The surface that the binder covers is a patch of loops, strands and helices on the thioredoxin domain of MauD, a methylamine utilization protein from Methylorubrum extorquens. It mixes nonpolar side chains with charged and polar ones.

Target sequence: PDVGDAAPTFDLPDHSGAMVRIGGPSALKRPTLLMFTAPTCPVCDKLFPLIKSIARAEKFSVVMISDGQPDEHQRFLAKHELGDIRYVVSAEVGMAFQVGKIPYGVLLDPEGVIRAKGLTNTREHLESLLEADKS

Starting binder, a helical minibinder of 82 residues: SAEEKLKKILEFFKEGTFPSVFYEADKYYEKGDYKKAIELLKKFIEKYPNFKEILEKNYKKEEVKKIFELLDELLKELEKLQ

A model of the two together, with the target as the first chain:
Amino acid sequence: PDVGDAAPTFDLPDHSGAMVRIGGPSALKRPTLLMFTAPTCPVCDKLFPLIKSIARAEKFSVVMISDGQPDEHQRFLAKHELGDIRYVVSAEVGMAFQVGKIPYGVLLDPEGVIRAKGLTNTREHLESLLEADKS
Amino acid sequence: SAEEKLKKILEFFKEGTFPSVFYEADKYYEKGDYKKAIELLKKFIEKYPNFKEILEKNYKKEEVKKIFELLDELLKELEKLQ
Repeated sequence: PDVGDAAPTFDLPDHSGAMVRIGGPSALKRPTLLMFTAPTCPVCDKLFPLIKSIARAEKFSVVMISDGQPDEHQRFLAKHELGDIRYVVSAEVGMAFQVGKIPYGVLLDPEGVIRAKGLTNTREHLESLLEADKS
Repeated sequence: SAEEKLKKILEFFKEGTFPSVFYEADKYYEKGDYKKAIELLKKFIEKYPNFKEILEKNYKKEEVKKIFELLDELLKELEKLQ
């Protein structure tokens, strides 16, 4: 899917077992930032404080979509306090959004339409992605 | 030189590839278990046959072509060992 398209939809449990809807209209009626990462990715680890700051500001709902082995996820979750971030493990979501390289961000508007997407290798890249919300 | 081909494939994907199978395969490569690393990549490619097209959206098409040529050679070598 491309910018302007409706995102694919999923209902999946997050790290706590609570169900998360990816795509479609937002329950909180606000934009959603999808962050595609891996627990073993050093760049993703460096970006985590910024991702957490974005989530804490409560302007965006933040969902991290990750892939890896259970022990890798457990170590990541033990190292980092997620706060308001929802953490979902699914290679299938990544394939549906056609994500091959990480870290990768997708910004959804409140209706679940893709507003921006791209690699977020740096703080500047991620901040630029979020600027698309202003239009 | 299956080892050399596998090394080149895994080095290409060390730039942070979604999904995680390449990190898992790299762990086996570092332990010297090249057969297990290749088997993991085979299972993934079989499960997601559109993966090459996904990579072409994120990497240069010629690089993806070369990487998949190496992978195909490795898979043929694995079949000969069985």

All structures here are models, and the binding effects estimated from them have not been tested in the laboratory. Each design mutates the reference, meaning the best binder so far, and is compared with it. The first reference is the starting binder, which the calculation cannot place reliably on the target.

What happens when F51K puts a charge in the binder's fourth helix?

Result: Predicted binding is weaker. Lysine replaces a nonpolar ring, but neither binder has a dependable placement, so contacts cannot explain the loss.

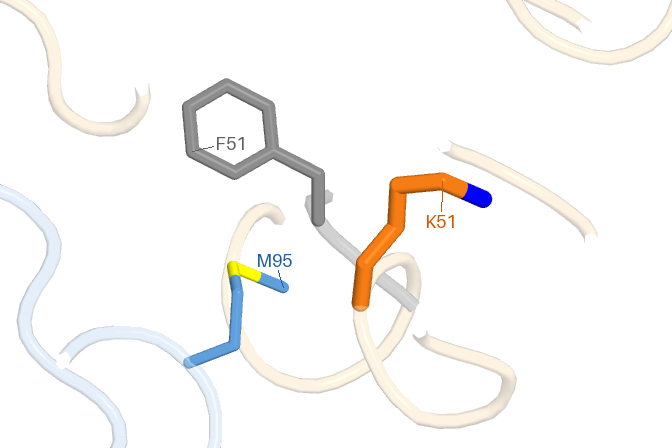
F51K near target Met95, with the old side chain gray, the new one orange and the target residue blue. Here and below, any dashes link polar atoms that lie close in one sampled model; the discussion ignores those that don't recur across predictions.

How does F18L, in a binder loop, affect the prediction?

Result: The calculation disfavors it. Leucine stays hydrophobic but gives up the flat aromatic ring. That shape may matter, though the binding mode remains uncertain.

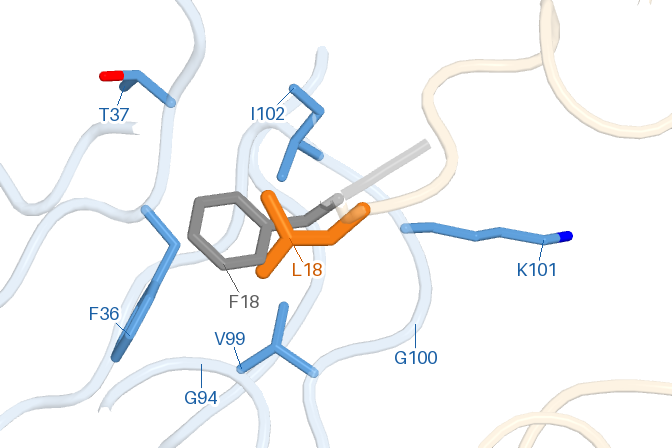
F18L with target residues including Phe36, Val99 and Ile102.

What does the larger ring of F51W do in the fourth helix?

Result: Predicted binding is about the same. The binder still has no settled position, and the reference keeps Phe51.

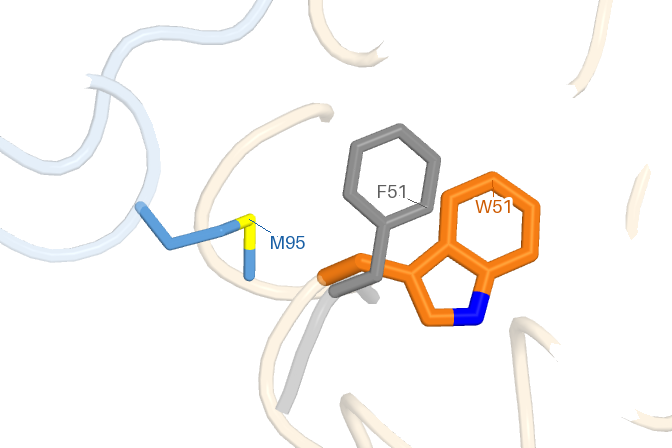
F51W with target Met95.

Does E24Q, in the binder's second helix, make a difference?

Result: The prediction hardly moves. Glutamine removes a negative charge at similar size, leaving the placement unresolved and the reference unchanged.

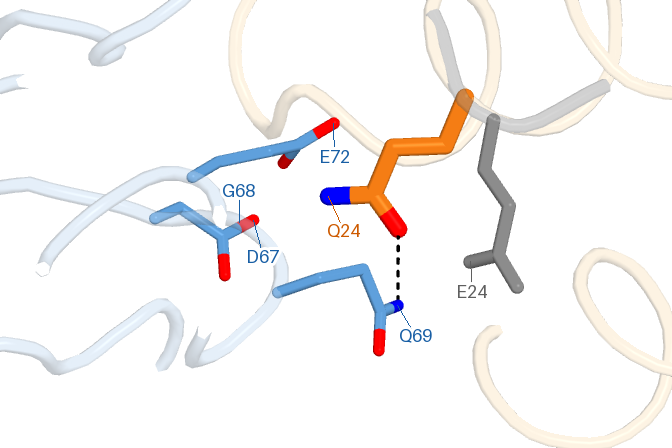
E24Q with target Asp67, Gly68, Gln69 and Glu72.

How do F18Y, I54A and L55A fare together?

Result: They are predicted to weaken binding. The loop ring gains a hydroxyl while the fourth helix loses hydrophobic bulk. No trustworthy complex emerges, and no single mutation can be blamed.

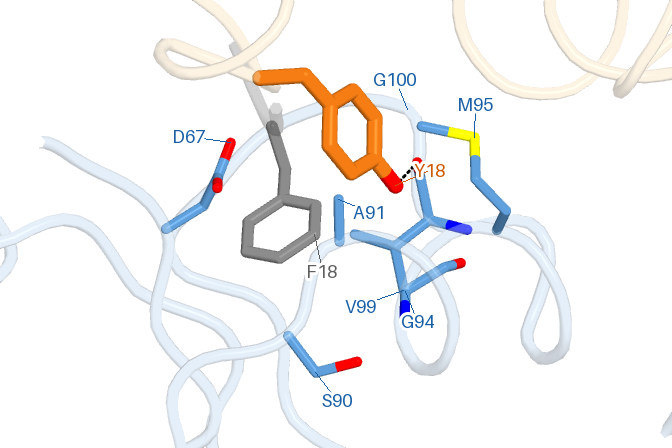
F18Y with target residues including Asp67, Met95 and Val99.

What about E15L and F18I in the loop, with N58E in the fourth helix?

Result: This combination is disfavored by the calculation. It moves a negative charge and exchanges a ring for a branched side chain, but these effects cannot be separated, and the contacts remain unknown.

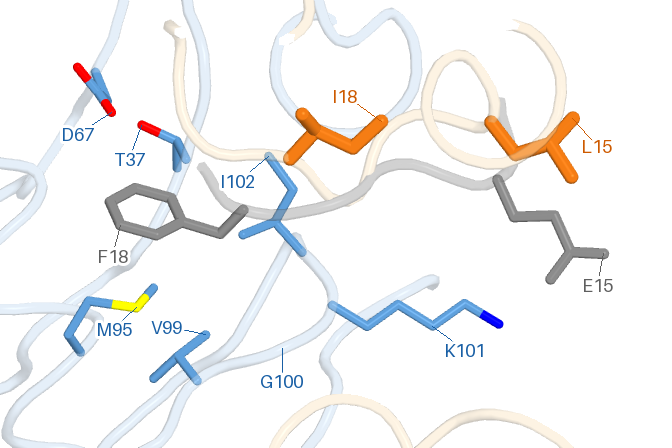
F18I and E15L with target residues including Asp67, Lys101 and Ile102.

What follows from I54H, in the fourth helix?

Result: Predicted binding is much stronger, and this design becomes the reference. The binder now has a well-defined position. Its His54 lies against target Met95, Gln98 and Val99 and hydrogen-bonds to the Val99 backbone. Isoleucine's side chain cannot form that bond, so histidine plausibly helps fix the orientation.

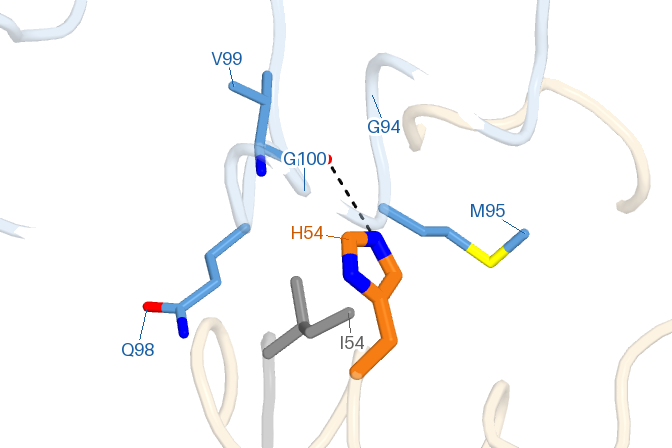
I54H with target residues including Met95, Gln98 and Val99.

How does the methyl group added by S20T play out in the binder's loop?

Result: It is predicted to strengthen binding, and Thr20 joins His54 in the reference. Like serine, threonine touches target Asp67 and hydrogen-bonds to it through backbone and side chain. Binder Gly16 gains a backbone hydrogen bond with target Ile102, although binder Phe18 leaves target Phe36 and Ile65, and binder Tyr48 loses its hydrogen bond to target Glu92. The branched side chain may steady the loop while preserving the hydroxyl.

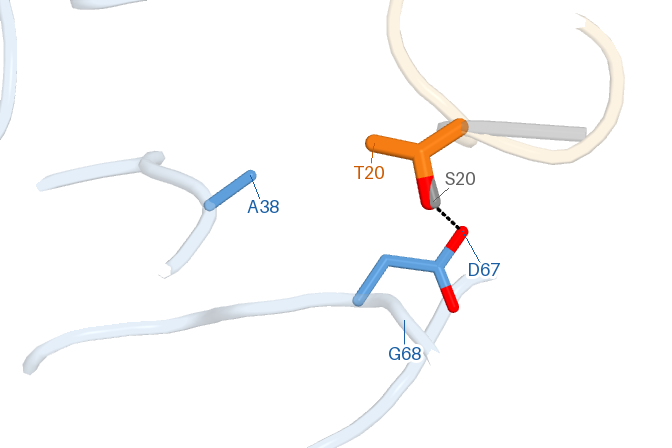
S20T with target Ala38, Asp67 and Gly68.

What is the effect of Y48H, in the loop before the fourth helix?

Result: Predicted binding is essentially unchanged, so the reference stands. Binder Tyr48 rests on target Ala91 and Met95, whereas histidine reaches only Met95. Binder Phe51 now meets that methionine too, perhaps offsetting the loss.

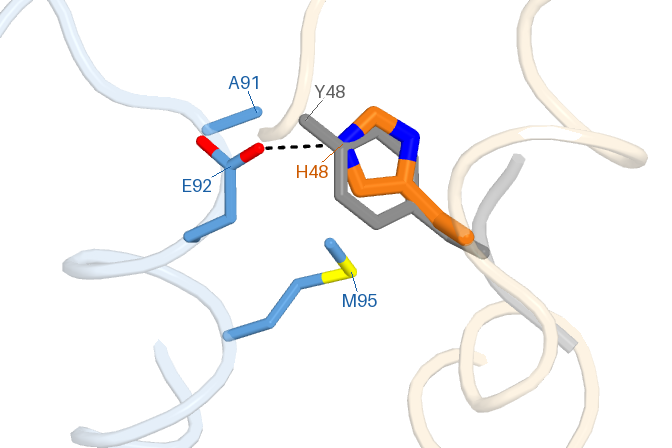
Y48H with target Ala91, Glu92 and Met95.

What happens when F18H exchanges one ring for another?

Result: Predicted binding is far weaker. Binder Phe18 contacts target Ser66, Asp67, Gly94 and Ile102. Histidine retains the backbone hydrogen bond with target Gly100 but loses Ser66 and Gly94. A smaller, more polar ring probably fills this site poorly.

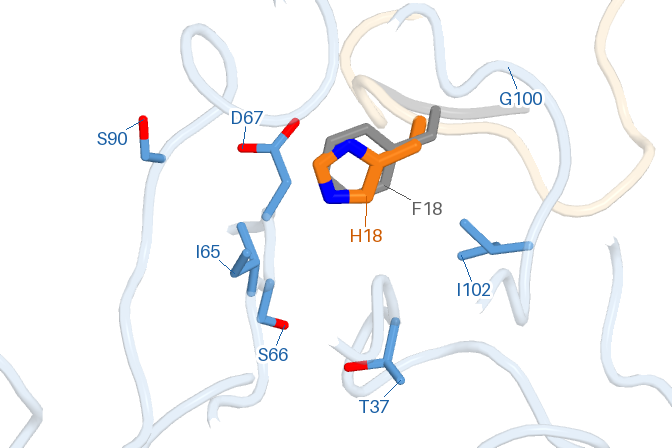
F18H with target residues including Ser66, Asp67, Gly100 and Ile102.

How does P19F, at the next loop position, compare?

Result: The calculation strongly disfavors it. Binder Pro19 sits against target Ala91 and Met95, while phenylalanine keeps only Met95. Binder Phe18 gains contacts, but the binder loses the Thr20 side-chain hydrogen bond to target Asp67, the Lys27 salt bridge to target Glu72, and the Phe44 contact with target Ala91. Proline's rigidity may keep these parts aligned.

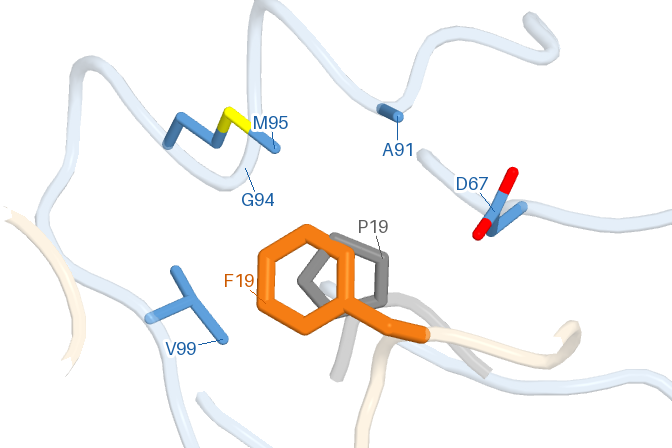
P19F with target residues including Asp67, Ala91 and Met95.

What does K27R do in the second helix?

Result: Predicted binding stays level, and the reference keeps lysine. Either residue forms a salt bridge with target Glu72 while lying near the positive target Arg75, so the balance of attraction and repulsion is probably similar.

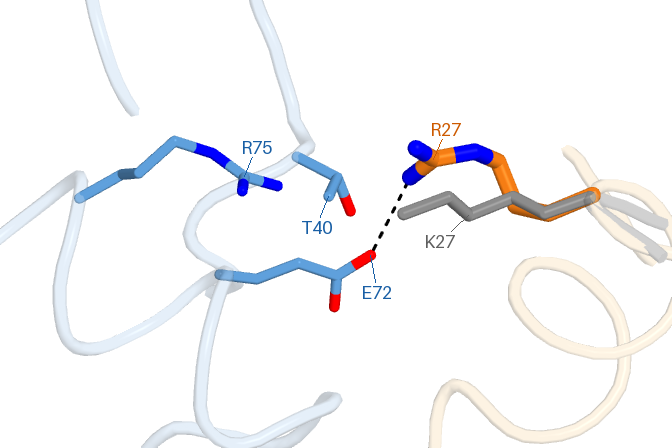
K27R with target Thr40, Glu72 and Arg75.

What comes of combining Y23Q, Y48H and F68Y?

Result: Predicted binding is stronger, and all three mutations enter the reference. In the binder's second helix, Gln23 gives up the tyrosine's contact with target Thr40. Binder His48 meets target Glu92 and Met95, where tyrosine meets Ala91 and Met95. Position 68, in the binder's fifth helix, has no lasting target contact either way.

Elsewhere, binder Phe18 regains target Phe36 and Ile65, binder Phe51 reaches target Met95, and binder Gly16 loses its backbone bond. Better nonpolar packing may explain the gain. Y48H alone makes little difference, so at least one other mutation appears to be involved.

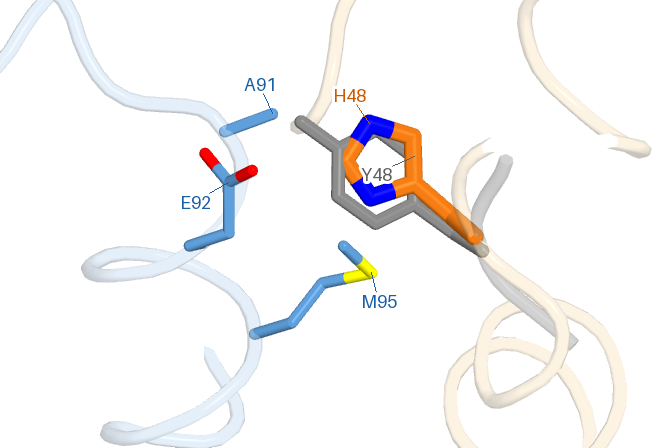
Y48H with target Ala91, Glu92 and Met95.

How does F18Y fare as a single mutation?

Result: It is predicted to weaken binding. Tyrosine adds hydrogen bonds to the backbone of target Thr37 and Ile65, but its packing shifts from target Ile65 and Ser66 toward Thr37 and Gly100. Binder Glu24 and Asn58 also lose touch with target Gly68 and Gly100, respectively. The new bonds may not repay the cost of accommodating a hydroxyl.

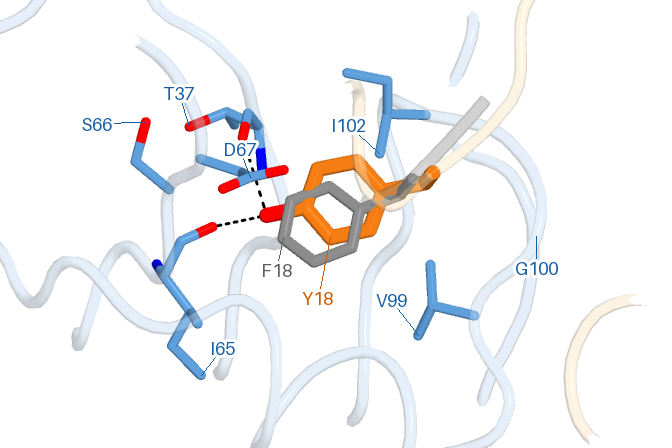
F18Y with target residues including Thr37, Ile65 and Ser66.

What is the joint effect of Y28R, F44M and Y59A?

Result: Predicted binding is much weaker, and the binder can no longer be placed reliably. In the reference, binder Phe44 leans on target Ala91 from the third helix, binder Tyr59 grazes target Lys101 from a loop, and binder Tyr28, in the second helix, has no persistent target contact. These rings may also support the binder's fold, but their contributions cannot be separated.

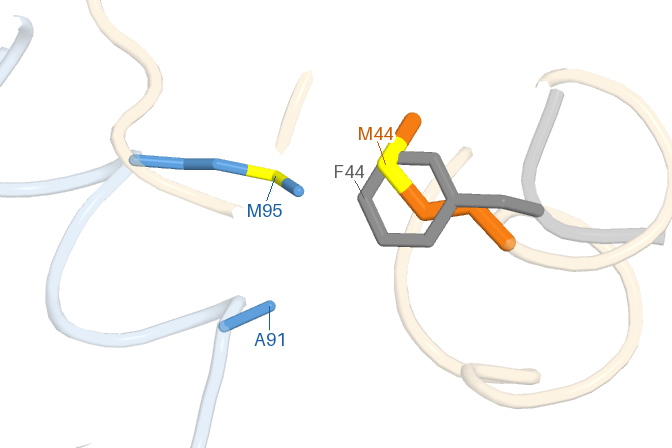
F44M with target Ala91 and Met95.

What happens with H54Y in the fourth helix?

Result: It is predicted to weaken binding greatly. Tyrosine keeps histidine's contacts with target Met95, Gln98 and Val99, including the hydrogen bond, so local contacts do not explain the drop. Farther away, binder Phe18 trades target Phe36, Ile65 and Ser66 for Ala91, and binder Glu24 gains a hydrogen bond to target Gln69. The longer side chain may shift how the binder sits.

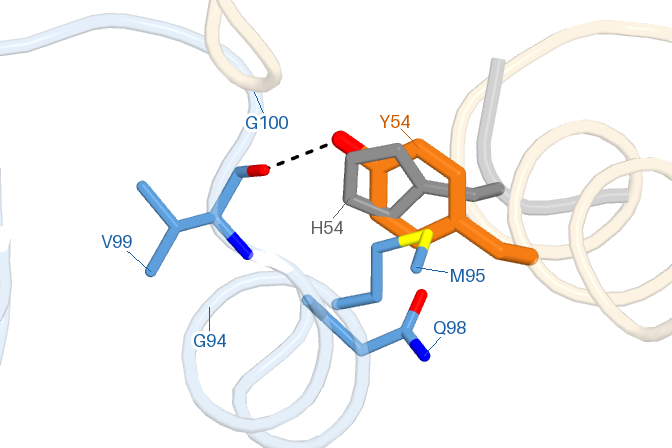
H54Y with target residues including Met95, Gln98 and Val99.

How does L40F, in the third helix, change the picture?

Result: The calculation heavily disfavors it. Binder Leu40 only brushes target Gln69, and phenylalanine makes no stable target contact. Binder His54 loses its packing against target Val99, and binder Asn58 parts from target Gly100. Extra bulk may disturb the helices, outweighing any relief as binder Glu24 separates from the like-charged target Glu72.

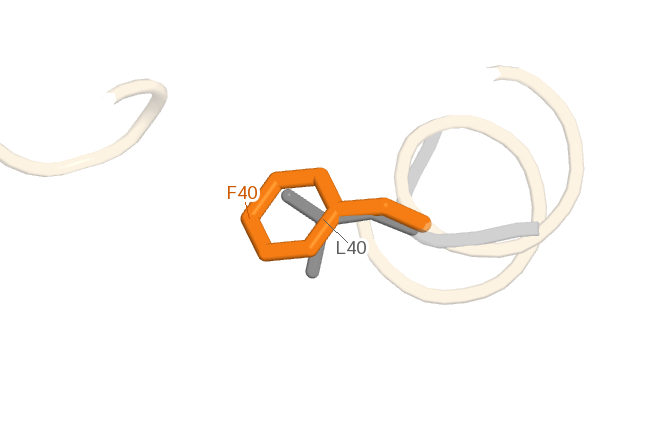
L40F, with the old binder laid onto the new pose and no target residue close enough to draw.

What does H48E do in the loop before the fourth helix?

Result: Predicted binding is weaker. Glutamate keeps histidine's contact with target Met95 but loses target Glu92. Repulsion between the acids is a likely reason, consistent with both tyrosine and histidine being tolerated here.

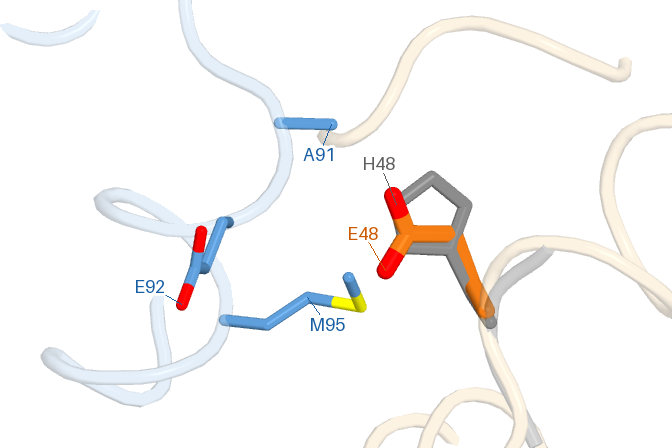
H48E with target Ala91, Glu92 and Met95.

How does F51W fare in the present reference?

Result: Predicted binding is far weaker. Binder Phe51 nestles against target Met95, which tryptophan only skims. Binder Phe18 exchanges target Phe36 and Ile65 for Ala91, and binder Glu24 leaves target Gly68, although binder Gly16 bonds again with target Ile102 and binder Phe44 reaches Met95. The same mutation is neutral in the starting binder, suggesting that the larger ring becomes costly once there is a defined fit to disturb.

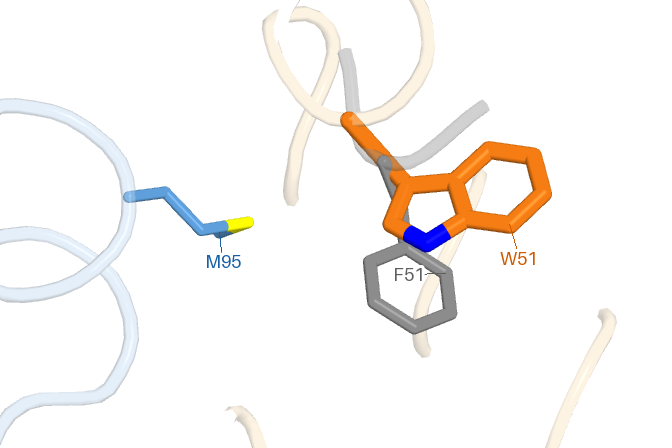
F51W with target Met95.

The best design overall carries S20T, Y23Q, Y48H, I54H and F68Y. Its predicted binding is much stronger than that of the starting binder, and its interface is modeled with confidence.

Final sequence: SAEEKLKKILEFFKEGTFPTVFQEADKYYEKGDYKKAIELLKKFIEKHPNFKEHLEKNYKKEEVKKIYELLDELLKELEKLQ

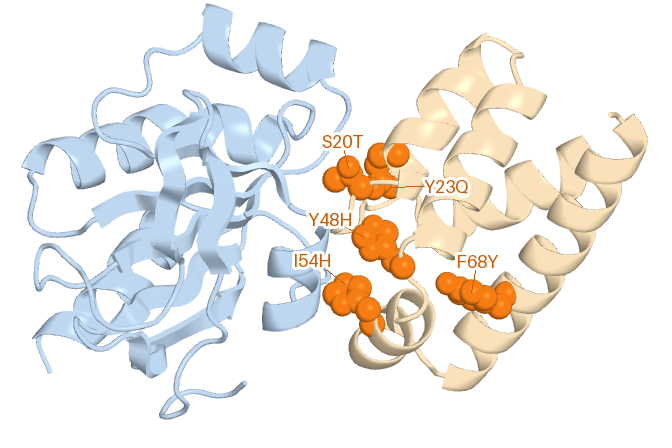
The final complex, with the target pale blue, the binder pale orange and the side chains that differ from the start as orange spheres.

Against this target, the predictions favor a binder loop bearing Phe18, Pro19 and Thr20. The phenyl ring lies among target Phe36, Ile65, Val99 and Ile102, while its backbone pairs with target Gly100. The compact proline meets target Ala91 and Met95, and threonine offers a hydroxyl to target Asp67. Leucine, histidine and tyrosine are each disfavored at binder position 18, as is phenylalanine at 19.

Around target Met95, the predictions favor moderately sized rings on the binder: His54, which also bonds to the backbone of target Val99, Phe51, and histidine or tyrosine at 48. Either lysine or arginine at binder position 27 suits target Glu72. The calculations argue against an acid facing target Glu92, against larger side chains at binder positions 40, 51 and 54, and against removing the binder's rings at 28, 44 and 59 together.